An aspartate flanked by a leucine and small residues marks the site addressed here on 2-amino-4-hydroxy-6-hydroxymethyldihydropteridine pyrophosphokinase from Nevskiales. A 63-residue minibinder faces this surface with its second and third helices.

Target sequence: MPLAYIGLGANLGQPAEQVLQAIAGLAACGQVLAQSPLYRTAPLGEPGQPDYCNAACLIDTALSPQQLMQGLLDLERAAGRVRDGRRWAARRLDLDLLHYQGISLDTPELQLPHPQIGRRNFVLVPLADVAPDLEIPGVGRVGDAARAIGRDGLRTW

Starting binder: RREEIRREVEELLEKLKEIGKDDEVAARLFKLFRINYEFRIKQGRSVSQFLKALKRILEAFLN

Modelled complex:
């Protein structure tokens, strides 16, 4: 089965719990083979926003890249159906398909590898926890790139 | 034991399919989950993680 690499982020309500629940739900799209620790990060240039919880997962999947991307989008939508009694409280869960074994795509709907992998330590560092030997064009070996980009603004949860 | 887990998975997948008659998100998830489930069964792989995930996801549609 192909390997797929999933990035997760949440910053509203109980973000760590949302990320853990999302990882549990990903098992319907593929067997979860590894998950990173949970990381706490400051939001990018958005004053007044709460810290994010970020993580990464490695899954094996029978879904095509397009099917898996659709599944991630629909899992985000399903997560938004949970009521908390507040109209203004958005339940924002971000599930990103970071990479898919042996596949490169550059379409408006799906870009693989994900263009942000080498640009944000909150993407790259968790990815290195589950796939340190992964080679990504333009990034290199993920473990090495994670060391080079550093952990500024990044704390374990 | 395997047979009980598989039977429970099938029951929950049917519930998701029924929800999908009136919910396009549930309908799409059902089709994708069925693909992954059947492939794992054909390969003789465990579906215990799948069962747990399916139970959790159904809560979003039943509450």
């Amino acid at each position: 089965m192909p390997l797929a690499y999933i990035g997760l982020g949440a910053n509203l309500g109980q973000p760590a719990e949302q990320v853990l629940q999302a990882i549990a739900g990903l098992a319907a799209c593929g067997q979860v083979l590894a998950q990173s620790p949970l990381y706490r990060t400051a939001p990018l240039g958005e004053p007044g926003q709460p810290d994010y919880c970020n993580a990464a997962c490695l899954i094996d999947t029978a879904l095509s890249p397009q099917q898996l991307m659709q599944g991630l989008l629909d899992l985000e939508r399903a997560a938004g159906r949970v009521r908390d009694g507040r109209r203004w409280a958005a339940r924002r869960l971000d599930l990103d398909l970071l990479h898919y074994q042996g596949i490169s795509l550059d379409t408006p709907e799906l870009q693989l590898p994900h263009p942000q992998i080498g640009r944000r330590n909150f993407v790259l560092v968790p990815l290195a926890d589950v796939a340190p030997d992964l080679e990504i064009p333009g990034v290199g070996r993920v473990g090495d790139a994670a060391r080079a980009i550093g952990r500024d603004g990044l704390r374990t949860w | 034991r395997r047979e009980e887990i598989r039977r429970e998975v099938e029951e929950l997948l049917e519930k998701l399919k029924e929800i999908g008659k009136d919910d396009e998100v549930a309908a799409r998830l059902f089709k994708l989950f069925r693909i992954n489930y059947e492939f794992r069964i054909k390969q003789g792989r465990s579906v215990s993680q799948f069962l747990k995930a399916l139970k959790r996801i159904l809560e979003a549609f039943l509450n």

Every structure, gain, loss and tie described here is computed rather than measured. Each step changes binder residues in the working design, the best so far, which only an improved variant replaces.

## Step 1: Position 60

The p.Ala60Leu variant is assessed first, and its predicted binding is stronger than the starting binder's. On helix 3, alanine rests against target Ala78, whereas leucine also reaches Ala79, probably burying more nonpolar surface. The change enters the working design.

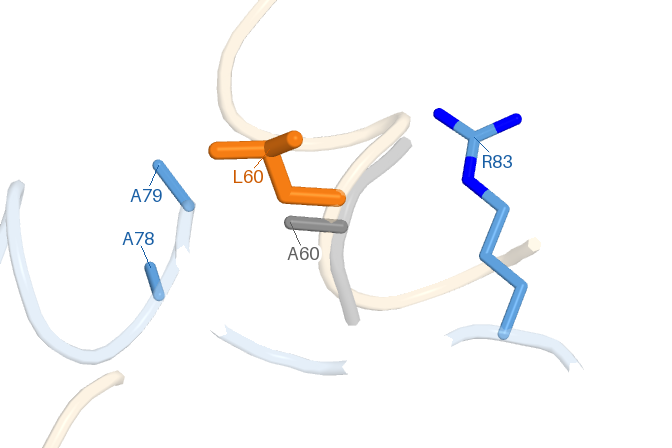
The p.Ala60Leu change, with the old side chain gray, the new one orange, and target Ala78, Ala79 and Arg83 blue. Throughout, dashed lines are the polar contacts of just the one model drawn; some don't hold up in repeat predictions, and the text doesn't count them.

## Step 2: Position 59

In the p.Glu59Ser variant, the binder's modelled hold is essentially unchanged. This helix 3 glutamate has no steady target partner, and serine only grazes target Arg83, so little seems to be at stake.

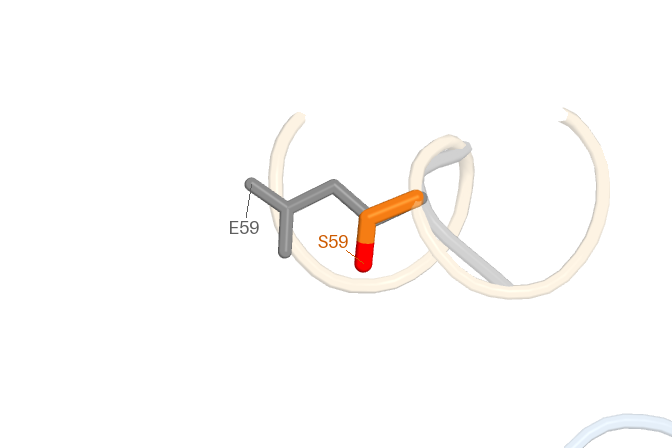
The p.Glu59Ser change, with no target residue close enough to draw.

## Step 3: Position 59 again

After p.Glu59Asp, the binder is expected to roughly match the working design in affinity. Aspartate keeps the charge on a shorter side chain, and neither acid engages the target consistently. Glu59 stays.

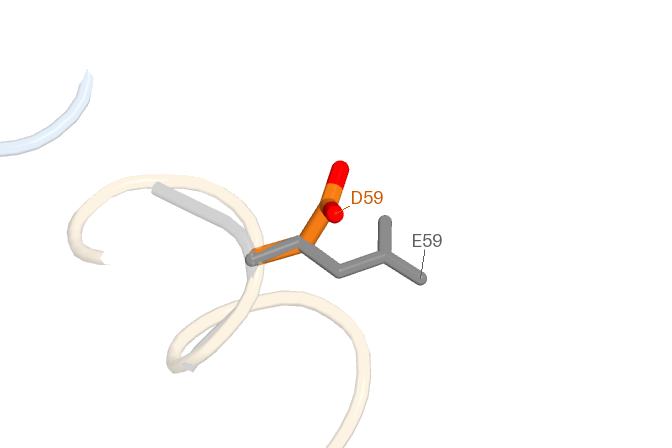
The p.Glu59Asp change, with no target residue within drawing range.

## Step 4: Position 61

Here p.Phe61Met keeps predicted binding about steady. The helix 3 phenylalanine lies against target Ala78, while methionine merely brushes Ala78 and Arg81. The ring thus appears dispensable, although it is retained.

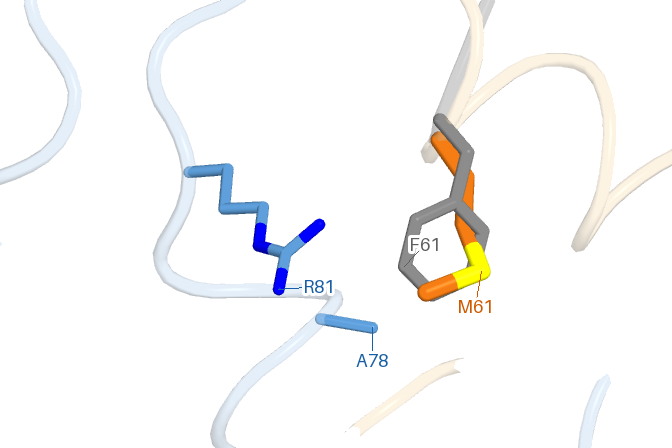
The p.Phe61Met change beside target Ala78 and Arg81.

## Step 5: Positions 33 and 40

The variant assessed is p.Phe33Ile/p.Arg40Leu, and its computed binding is stronger than the working design's. On helix 2, isoleucine preserves phenylalanine's contact with target Ala28. Leu40 only skims target Gln31, giving up arginine's hydrogen bond to it, contact with Met1 and salt bridge to Asp60.

Binder Arg45, already paired with Asp60, takes over the hydrogen bond to Gln31, which may make Arg40 redundant. Neither change can be credited alone, and both are carried forward.

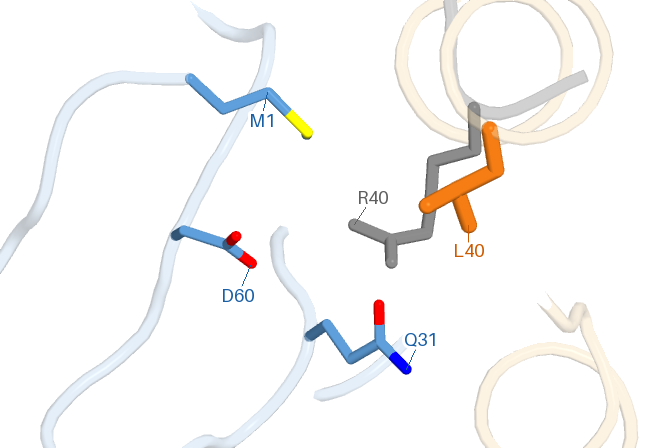
The p.Arg40Leu change beside target Met1, Gln31 and Asp60.

## Step 6: Position 53

In the p.Ala53Gly variant, the predicted hold is much the same. The helix 3 methyl group nestles against target Gly25, Ala27 and Ala28, which glycine scarcely reaches. A new contact between binder Arg56 and target Ala24 may compensate. Ala53 stays.

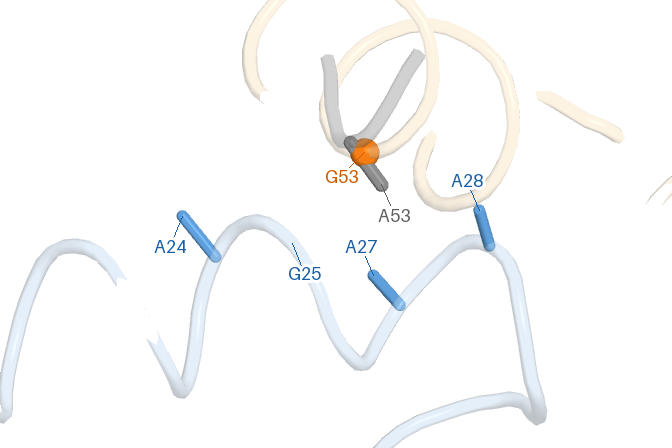
The p.Ala53Gly change beside target Ala24, Gly25, Ala27 and Ala28.

## Step 7: Positions 29 and 35

After p.Leu29His/p.Ile35Met, the binder is predicted to lose affinity. On helix 2, histidine keeps leucine's contacts with target Asp74 and Leu75, reaches Gly71 and hydrogen-bonds to Asp74. Methionine, like isoleucine, meets target Leu63. Burying a polar ring may cost more than the hydrogen bond repays, but the two effects cannot be separated.

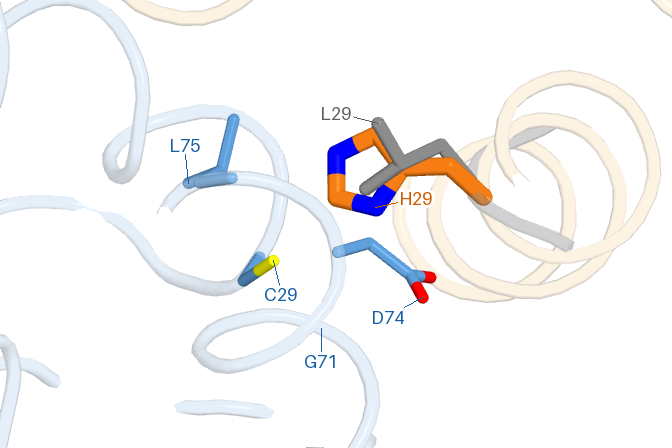
The p.Leu29His change beside target Cys29, Gly71, Asp74 and Leu75.

## Step 8: Positions 29 and 43

Here p.Leu29Phe/p.Gln43His sharply lowers predicted binding. The variant cannot be placed reliably, so its contacts are unknown. Binder Gln43, on helix 2, has no steady partner to lose, so crowding by phenylalanine at target Asp74 and Leu75 is a plausible but unproven cause.

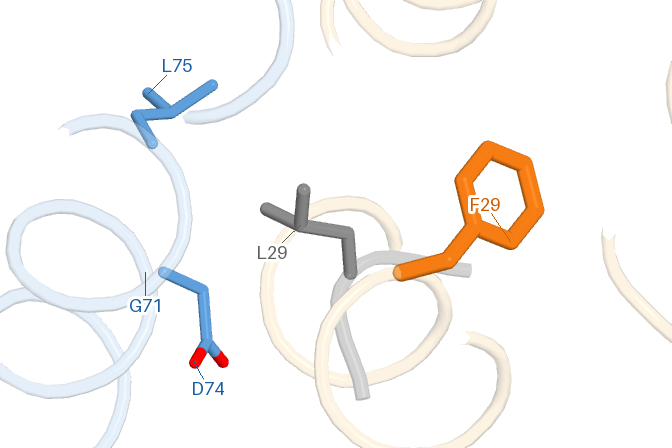
The p.Leu29Phe change laid onto the earlier design's pose, beside target Gly71, Asp74 and Leu75.

## Step 9: Positions 35 and 53

Next assessed is p.Ile35Val/p.Ala53Asp, whose modelled binding is weaker than the working design's. The shorter valine loses target Leu63. Aspartate meets target Ala24 and Ala27 but leaves Gly25 and Ala28, bringing charge to a largely nonpolar patch. Either change could be responsible.

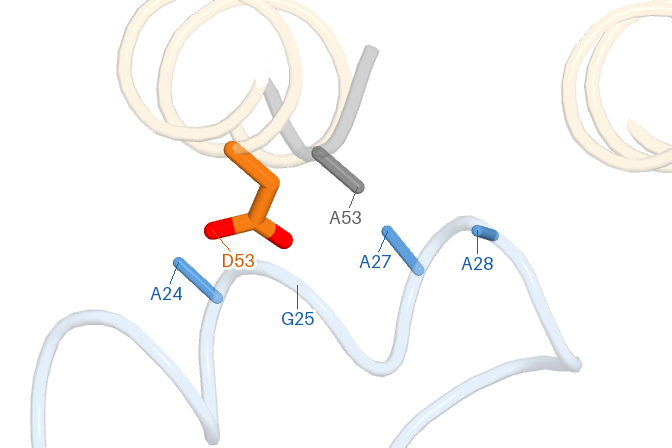
The p.Ala53Asp change beside target Ala24, Gly25, Ala27 and Ala28.

## Step 10: Position 2

In the p.Arg2Glu variant, the computed hold is far weaker. Neither residue at this helix 1 position makes lasting contact with the target. Binder Arg45 loses its salt bridge to target Asp60, among other shifts, but the contacts do not explain how the charge reversal acts.

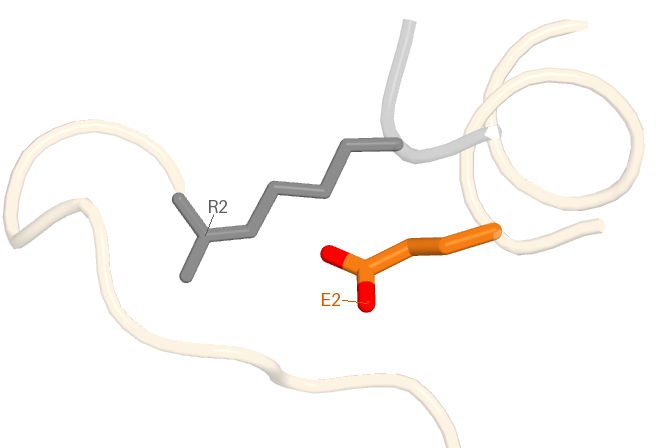
The p.Arg2Glu change, with no target residue near enough to show.

## Step 11: Position 29

After p.Leu29Arg, a large loss of affinity is expected. No trustworthy arrangement of the complex emerges. Although target Asp74 offers an opposite charge, leucine also lies against Leu75, suggesting that this spot needs a compact nonpolar group.

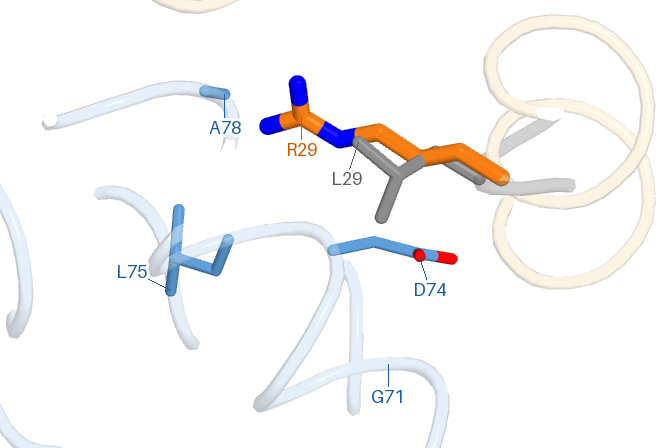
The p.Leu29Arg change with target Gly71, Asp74, Leu75 and Ala78.

## Step 12: Positions 28 and 45

Here p.Arg28Trp/p.Arg45Ala greatly lowers predicted binding. The new contacts are uncertain, but neither replacement can form the old salt bridges, from Arg28 on helix 2 to target Asp74 and from loop residue Arg45 to target Asp60. Lost charge pairing or tryptophan's bulk may account for the drop.

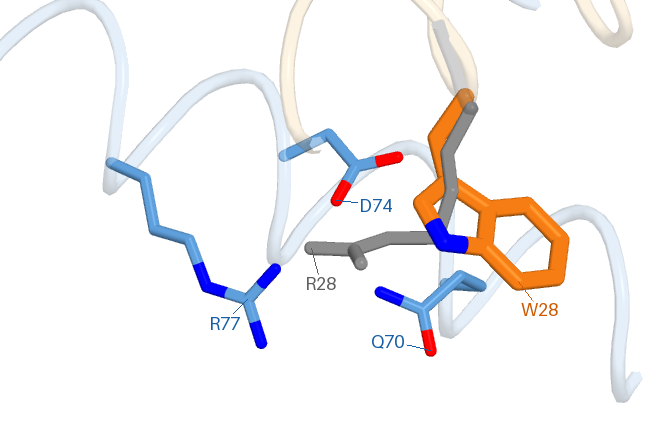
The p.Arg28Trp change with target Gln70, Asp74 and Arg77.

## Step 13: Positions 45 and 53

For p.Arg45Gln/p.Ala53Gly, computed binding is on par with the working design's. Glutamine keeps the hydrogen bond to target Gln31 without the Asp60 salt bridge, and glycine again loosens contact around target Ala27. That bridge seems dispensable, pointing tentatively to position 28 in step 12. Neither change is kept.

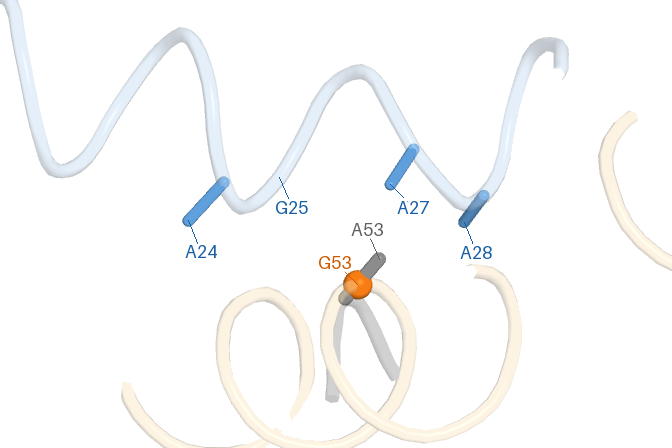
The p.Ala53Gly change near target Ala24, Gly25, Ala27 and Ala28.

## Step 14: Positions 32 and 49

In the p.Leu32Asn/p.Gln49Lys variant, the modelled hold is much weaker. On helix 2, asparagine trades leucine's packing against target Gln67 and Gln70 for contact with Leu63 and a hydrogen bond to the Gln67 backbone. On helix 3, lysine just grazes target Ala27, losing glutamine's packing there and on Gln31 and Val32, and its hydrogen bond to the Val32 backbone. Both changes may contribute.

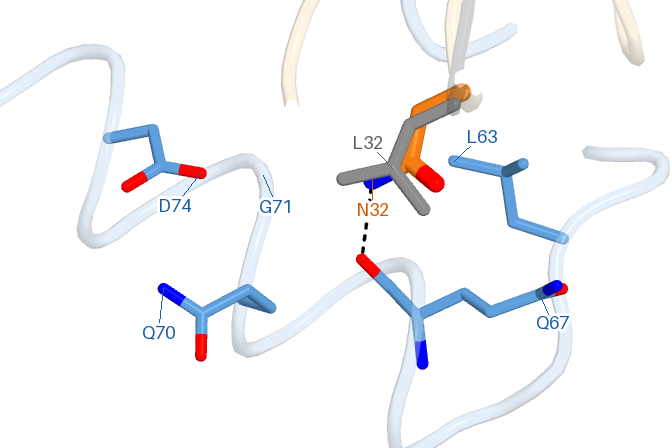
The p.Leu32Asn change beside target Leu63, Gln67, Gln70, Gly71 and Asp74.

## Step 15: Positions 35 and 39

After p.Ile35Lys/p.Phe39Tyr, affinity is predicted to fall. Lysine exchanges packing on target Leu63 for a hydrogen bond to Gln67, while tyrosine, also on helix 2, preserves contact with target Met1 and Ala62. Binder Asn36 loses its hydrogen bond to the Ala62 backbone, which may compound the lost nonpolar contact.

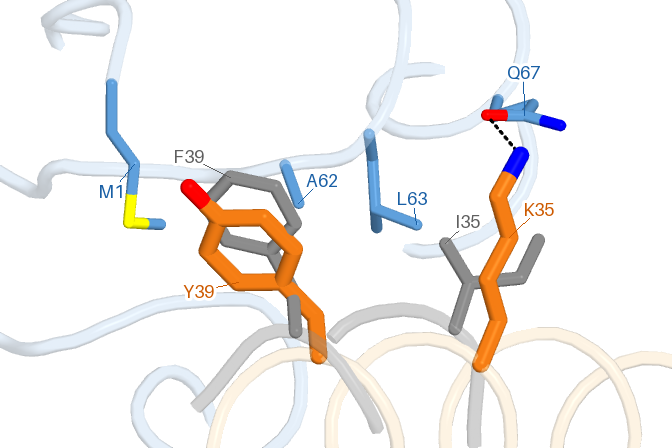
The p.Ile35Lys/p.Phe39Tyr changes beside target Met1, Ala62, Leu63 and Gln67.

## Step 16: Position 39

Here p.Phe39Ile lowers computed binding. Isoleucine retains target Ala62 but misses Met1, and binder Ile35 slips off target Leu63. The branched side chain probably lacks the ring's reach.

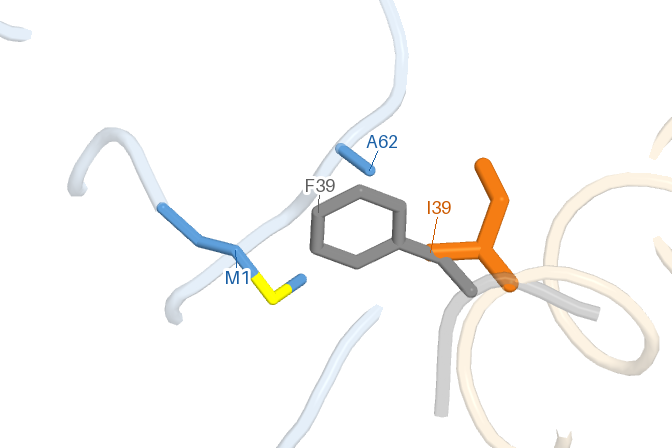
The p.Phe39Ile change beside target Met1 and Ala62.

## Step 17: Positions 39 and 45

The variant assessed is p.Phe39Met/p.Arg45Ser, and its predicted binding roughly equals the working design's. Methionine spans target Met1 and Ala62 as phenylalanine does, consistent with reach mattering more than aromaticity. Serine gives up the bridge to target Asp60 and only brushes Gln31. Neither change is adopted.

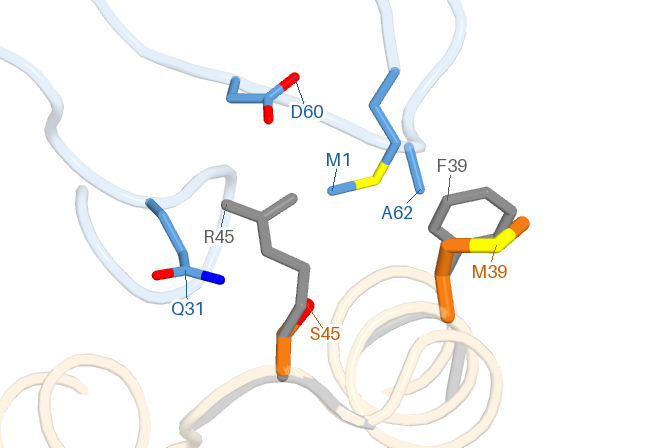
The p.Phe39Met/p.Arg45Ser changes beside target Met1, Gln31, Asp60 and Ala62.

## What the target favors

The best design overall carries p.Phe33Ile/p.Arg40Leu/p.Ala60Leu. It is predicted to bind far better than the starting binder, through a confidently modelled interface.

Final binder: RREEIRREVEELLEKLKEIGKDDEVAARLFKLIRINYEFLIKQGRSVSQFLKALKRILELFLN

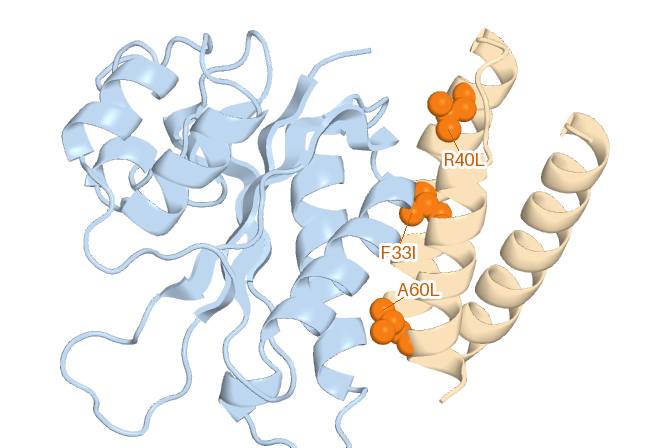
The final complex, with the target pale blue, the binder pale orange and the side chains changed by p.Phe33Ile/p.Arg40Leu/p.Ala60Leu as orange spheres.

The predictions favor a closely fitted nonpolar face. On binder helix 2, that means leucine at 29 against target Asp74 and Leu75, and a long hydrophobic residue at 39 reaching target Met1 and Ala62. Paired changes also support Leu32 against target Gln67 and Gln70, Ile35 against target Leu63, and Ile33 together with Leu40. On helix 3, they favor a small residue at 53 and leucine at 60, covering target Ala78 and Ala79.

Around this face, the favored design keeps salt bridges from binder Arg28 to target Asp74 and from binder Asp23 to target Arg81, along with hydrogen bonds from Asn36 and Gln49 to the target backbone, although none is tested alone. Binder positions 45, 59 and 61 appear more tolerant. The predictions argue against polar or bulky residues at 29, a short branched one at 39 and charge reversal at 2, and, less certainly, against polar or charged replacements at 32, 35 and 53, even where a new hydrogen bond forms.